User: How does this starting minibinder sit on its target, a DUF4258 domain-containing protein from Clostridia?

Target: MNDFDIKMIKKLILKGQWLLSEHALDKLLERNLRIVDVLTSILNGEILEDYPDDPRGHSCLILGKKDNKYIHTVCGFQNKSLVIITSYIPELPKWIDERTRGGKYHE

Starting binder: MTAEERKEFLDELEEMVRISMADYRRDLREGDEESYEEFNRSLRELGVLVVEFVKAVASEGATEEDERVLYRVRAKFYRLKKKYERLARRQ

Reply: All structures and outcomes here are computed predictions, not measurements. The binder's second helix lays V50, V51, V54 and V57 across target I13, W18, V36 and L39. Its third helix meets target W18 to E22, L25 and R34 to V36. Each mutant is built on and compared with the incumbent, the best design so far.

User: Binder L70 grazes target I35 and V36. How does L to F at position 70 affect the favourability of binding?

Reply: It is predicted to go down. No reliable pose emerges, so crowding by the ring is only a guess.

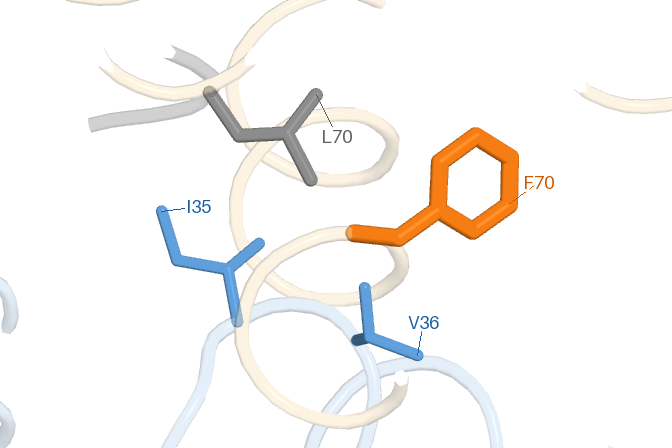
L to F at position 70, overlaid on the earlier pose near target I35 and V36, with the old side chain gray, the new orange and the target blue. Dashes in these pictures mark polar contacts in a single prediction; the text follows the consensus of the predictions, so the two can differ.

User: Binder R44 rests against target G16 and Q17. What happens with R to E at position 44?

Reply: Predicted binding deteriorates. The charge reverses, but the mutant's placement is too uncertain to show a cause.

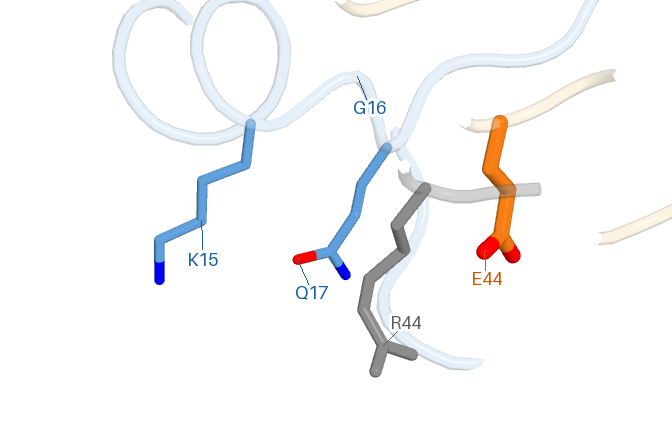
R to E at position 44, near target K15, G16 and Q17.

User: Binder R79 forms a salt bridge with target E22. Does R to E at position 79, plus R to D at position 44, tighten or loosen binding?

Reply: It is expected to loosen, with no dependable pose. Repulsion from target E22 is plausible, but either substitution could be responsible.

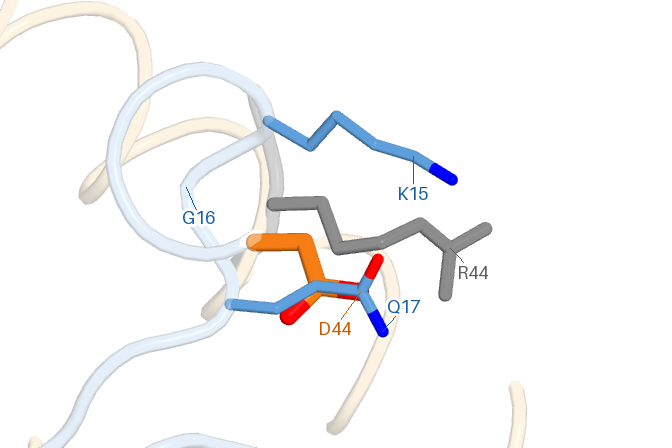
R to D at position 44, near target K15, G16 and Q17.

User: Binder E64 just brushes target R34. Is binding unaffected by E to Y at position 64?

Reply: No, predicted binding drops sharply. The pose is unresolved, and so faint a contact hardly explains the loss.

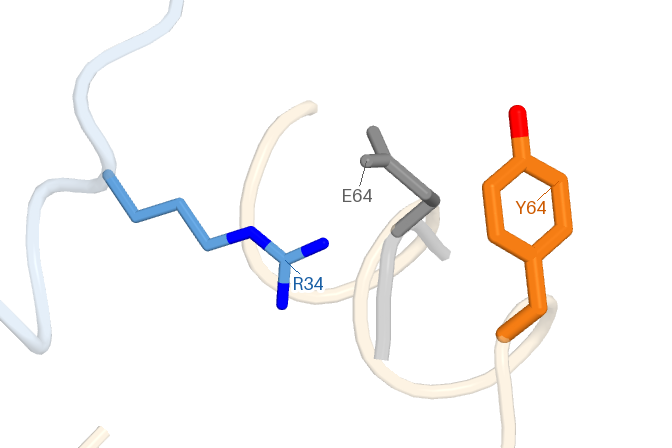
E to Y at position 64, overlaid on the earlier pose near target R34.

User: Binder V48 lies against target K15. How does V to H at position 48 affect favourability?

Reply: It falls steeply in the prediction. Without a trustworthy placement for histidine, the reason stays open.

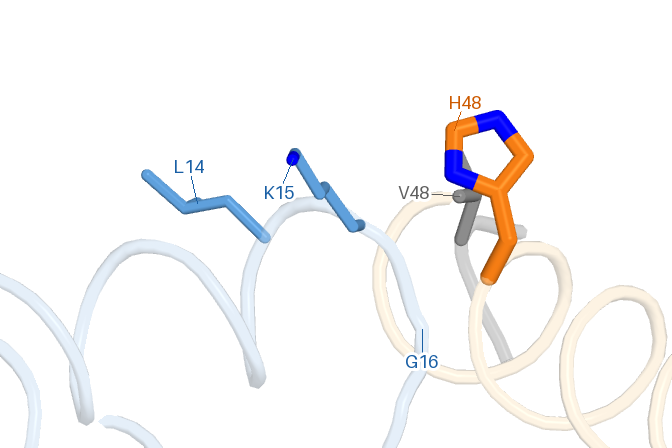
V to H at position 48, near target L14, K15 and G16.

User: Binder E85 hydrogen-bonds to target N79. What happens with E to L at position 85?

Reply: Modelled binding deteriorates greatly, and no clear pose emerges. Leucine's side chain cannot make that bond, which may contribute.

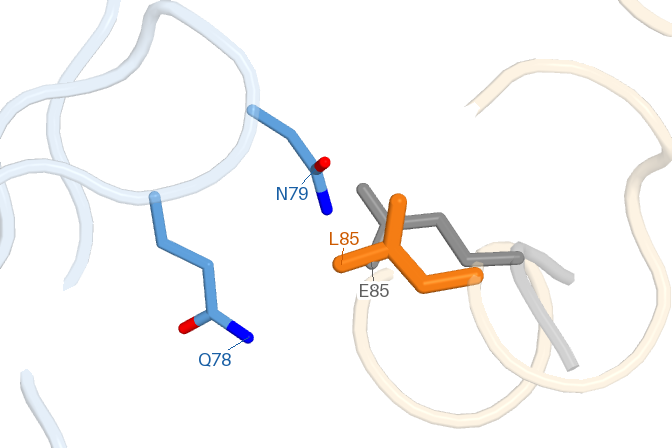
E to L at position 85, near target Q78 and N79.

User: Binder R74 touches target W18 and hydrogen-bonds to its backbone. Is binding tighter or looser with R to V at position 74?

Reply: Far tighter, by prediction, and this mutant becomes the incumbent. Valine gives up the bond and nestles among target W18, L20, L25 and I35, a hydrophobic patch that probably suits a compact nonpolar group better than a long charged one. Binder A58 also gains a backbone hydrogen bond to target K66.

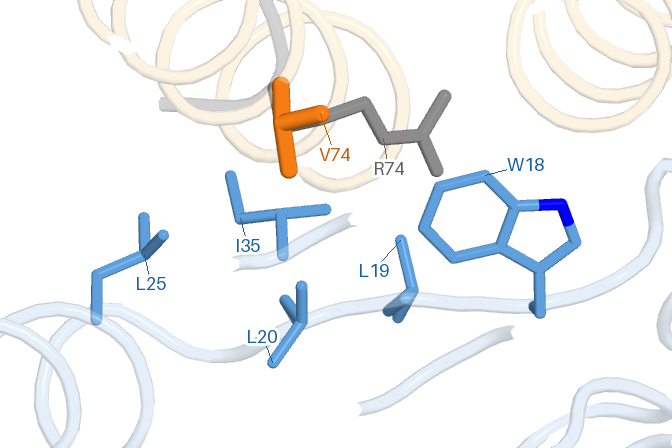
R to V at position 74, among target W18, L20, L25 and I35.

User: Binder K81 touches target L19, and binder E85 bonds to target N79. Is binding unaffected by K to L at position 81 with E to T at position 85?

Reply: No, computed binding drops sharply. Leucine keeps the L19 contact, threonine has no stable partner, and binder V74 and F77 lose target W18. The missing N79 bond may matter, though the pair isolates neither substitution.

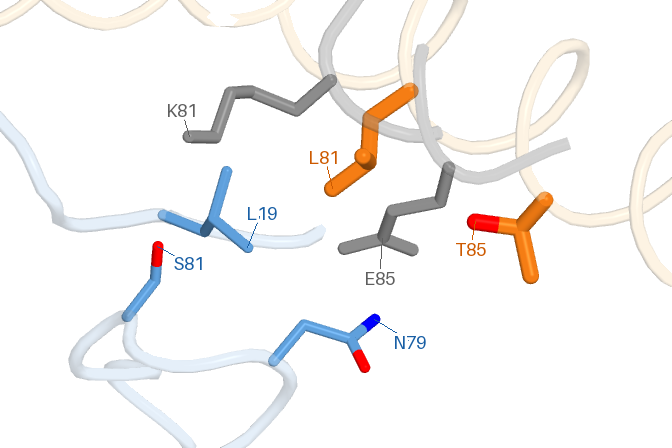
K to L at position 81 and E to T at position 85, near target L19, N79 and S81.

User: In this incumbent, binder R44 touches target Q17. How does R to E at position 44 affect favourability here?

Reply: It is predicted to go up, so E44 joins V74 in the incumbent. Glutamate still touches Q17, while binder Y71 and Y78 gain hydrogen bonds to the backbone of target L25 and L20. The same substitution hurts the starting design, so its effect apparently depends on the surrounding interface.

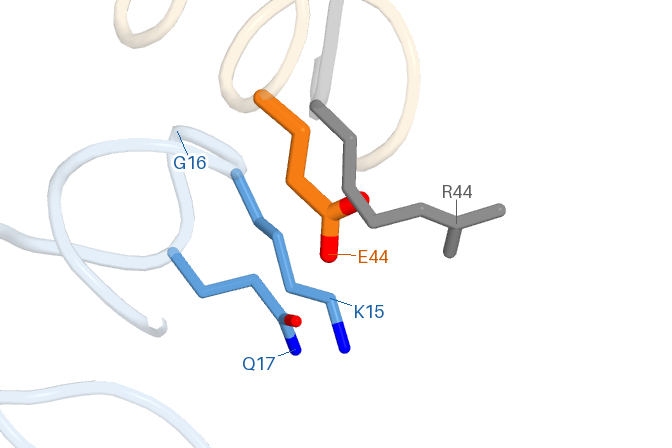
R to E at position 44, beside target K15, G16 and Q17.

User: Binder D27, in the first helix, and F77, in the third, have no lasting target contacts. What happens with D to A at position 27 and F to R at position 77?

Reply: Predicted binding improves, and both are carried forward. A27 still has no partner, while R77 hydrogen-bonds to the backbone of target G16 and W18, and binder E44 gains a bond to target Q17. Arginine's donors suit backbone carbonyls, a plausible explanation, but alanine's share is unknown.

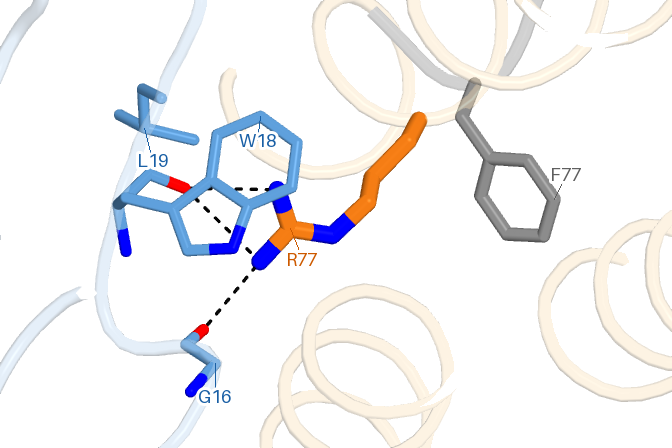
F to R at position 77, near target G16, W18 and L19.

User: With binder E44 now bonded to target Q17, does E to R at position 44 tighten or loosen binding?

Reply: Neither; modelled binding is similar, and E44 stays. Arginine touches target G16 and Q17 without the bond, suggesting neither charge is essential here.

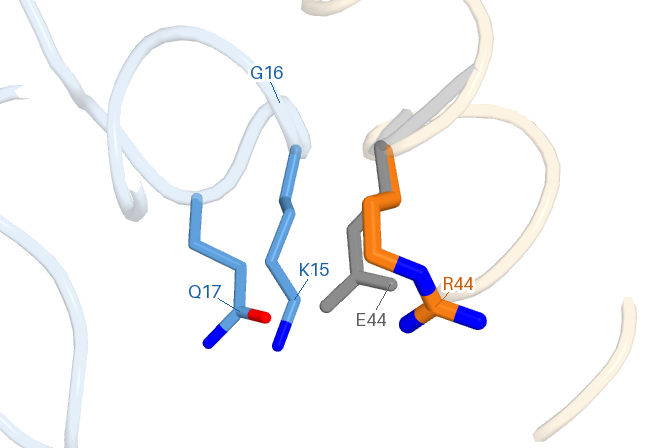
E to R at position 44, near target K15, G16 and Q17.

User: Binder K81 leans on target L19. Is binding unaffected by K to M at position 81?

Reply: Yes, essentially, in the prediction, so K81 stays. Methionine also meets L19, suggesting that the contact relies on lysine's nonpolar stem more than its charge.

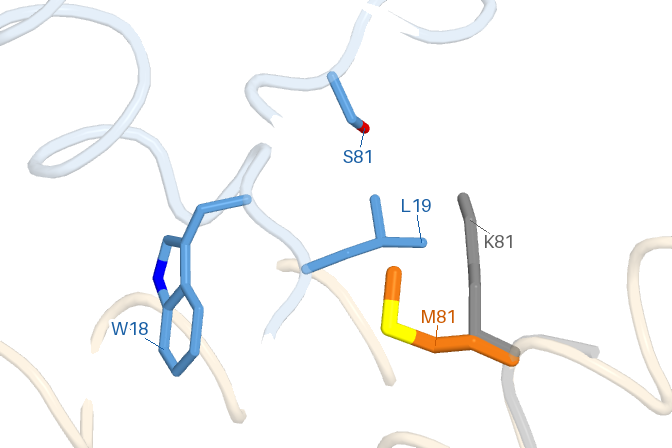
K to M at position 81, near target W18, L19 and S81.

User: Binder A62, in a loop, touches target V36 and makes a backbone hydrogen bond to target R34. How does A to P at position 62 affect favourability?

Reply: Computed favourability is about level, and the incumbent stands. Proline loses the bond but rests against both residues, perhaps compensating.

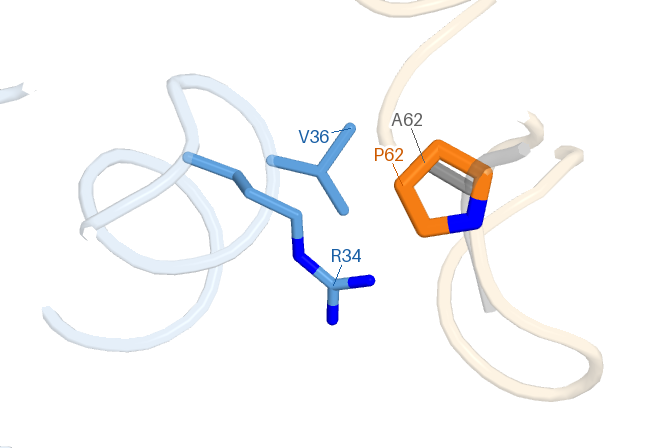
A to P at position 62, near target R34 and V36.

User: Binder V74 sits among target W18, L20, L25 and I35. What happens with V to F at position 74?

Reply: Binding is expected to deteriorate. Phenylalanine reaches the same residues, so being nonpolar seems insufficient; the ring probably fits less comfortably than valine.

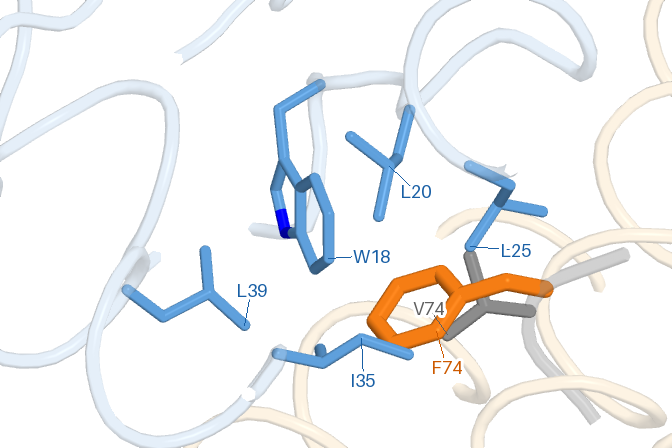
V to F at position 74, among target W18, L20, L25, I35 and L39.

User: Binder Y71 lies on target L25 and L29. Is binding tighter or looser with Y to R at position 71?

Reply: Neither, by prediction, so Y71 remains. Arginine touches target I35 and forms a salt bridge with target D26, possibly offsetting the lost leucine contacts.

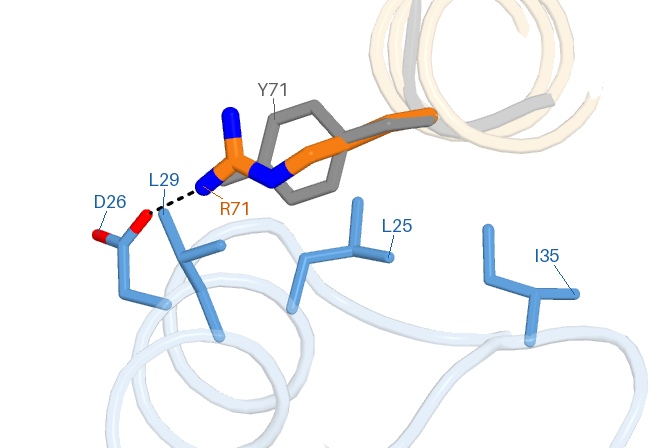
Y to R at position 71, near target L25, D26, L29 and I35.

User: Binder V48 still touches target K15. Is binding unaffected by V to E at position 48?

Reply: Yes, predicted binding hardly moves, and V48 stays. Glutamate keeps the contact. It may suit the nearby lysine better than histidine does, though those mutants have different backgrounds.

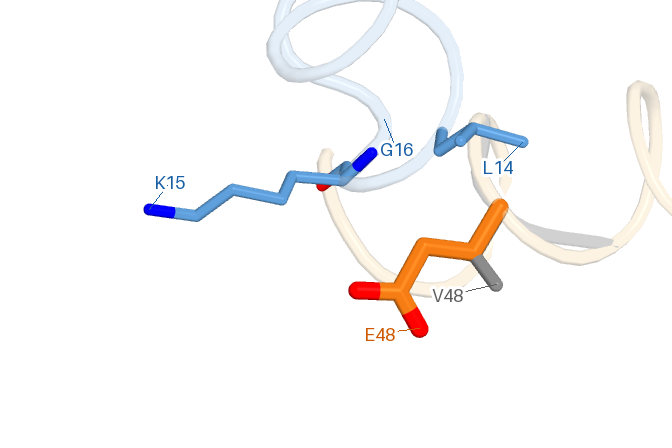
V to E at position 48, near target L14, K15 and G16.

User: Binder Y71 meets target L25 and L29, and binder R79 pairs with target E22. How does Y to R at position 71 with R to P at position 79 affect favourability?

Reply: It is modelled as roughly unchanged, and neither is kept. R71 touches target I35, while P79 has no regular partner. The E22 salt bridge thus seems dispensable here, although proline generally strains a helix.

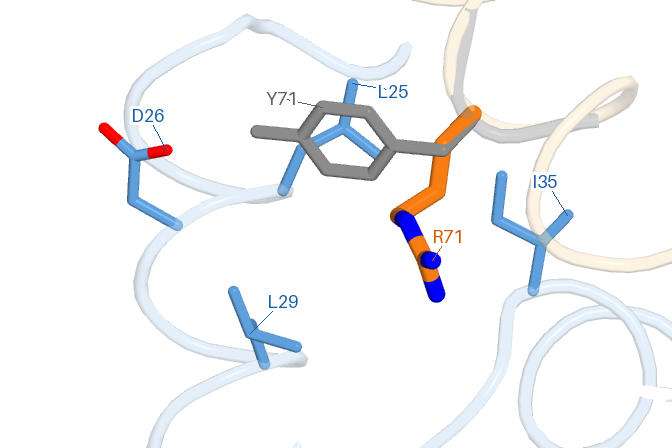
Y to R at position 71, beside target L25, D26, L29 and I35.

User: Binder V51 touches target I13 and W18, and binder V74 occupies the hydrophobic patch. What happens with V to S at position 51 and V to F at position 74?

Reply: Predicted binding deteriorates greatly. Serine hydrogen-bonds to the backbone of target I13 but leaves W18, phenylalanine additionally reaches target L39, and binder G47 loses its backbone bond to W18. F74 alone costs less, suggesting that a small polar residue at 51 adds to the harm.

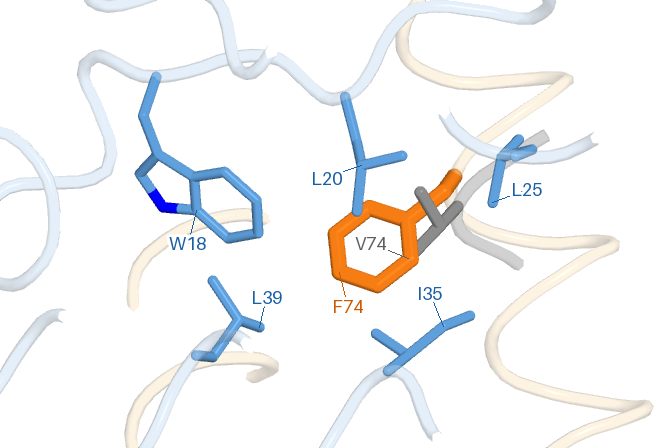
V to F at position 74, beside target W18, L20, L25, I35 and L39.

User: Which design is best overall?

Reply: The incumbent carrying A27, E44, V74 and R77. It is predicted to bind far better than the start, with a confidently modelled interface.

Final binder: MTAEERKEFLDELEEMVRISMADYRRALREGDEESYEEFNRSLEELGVLVVEFVKAVASEGATEEDERVLYRVVAKRYRLKKKYERLARRQ

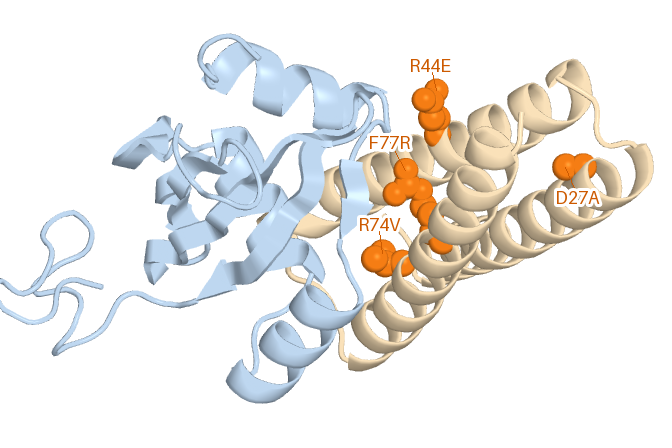
The final complex, with the target pale blue, the binder pale orange and side chains differing from the start as orange spheres.

User: What does this target want from a binder?

Reply: The predictions favour compact nonpolar side chains around target W18, above all valine at binder position 74 and probably at 51. Binder V50, V54 and V57 extend that surface, and binder G47, E67 and R77 supply hydrogen bonds around it, though their separate contributions are untested. The preferred charge at binder position 44 depends on context, while 48, 62, 71, 79 and 81 tolerate some alternatives.

The predictions disfavour arginine or phenylalanine at 74, serine at 51 alongside F74, and L81 with T85. In the starting binder, they also argue against F70, Y64, H48, L85 and D44 with E79. Both mutants that replace E85 fare badly, so keeping it looks prudent, even though it makes no steady contact in the final model.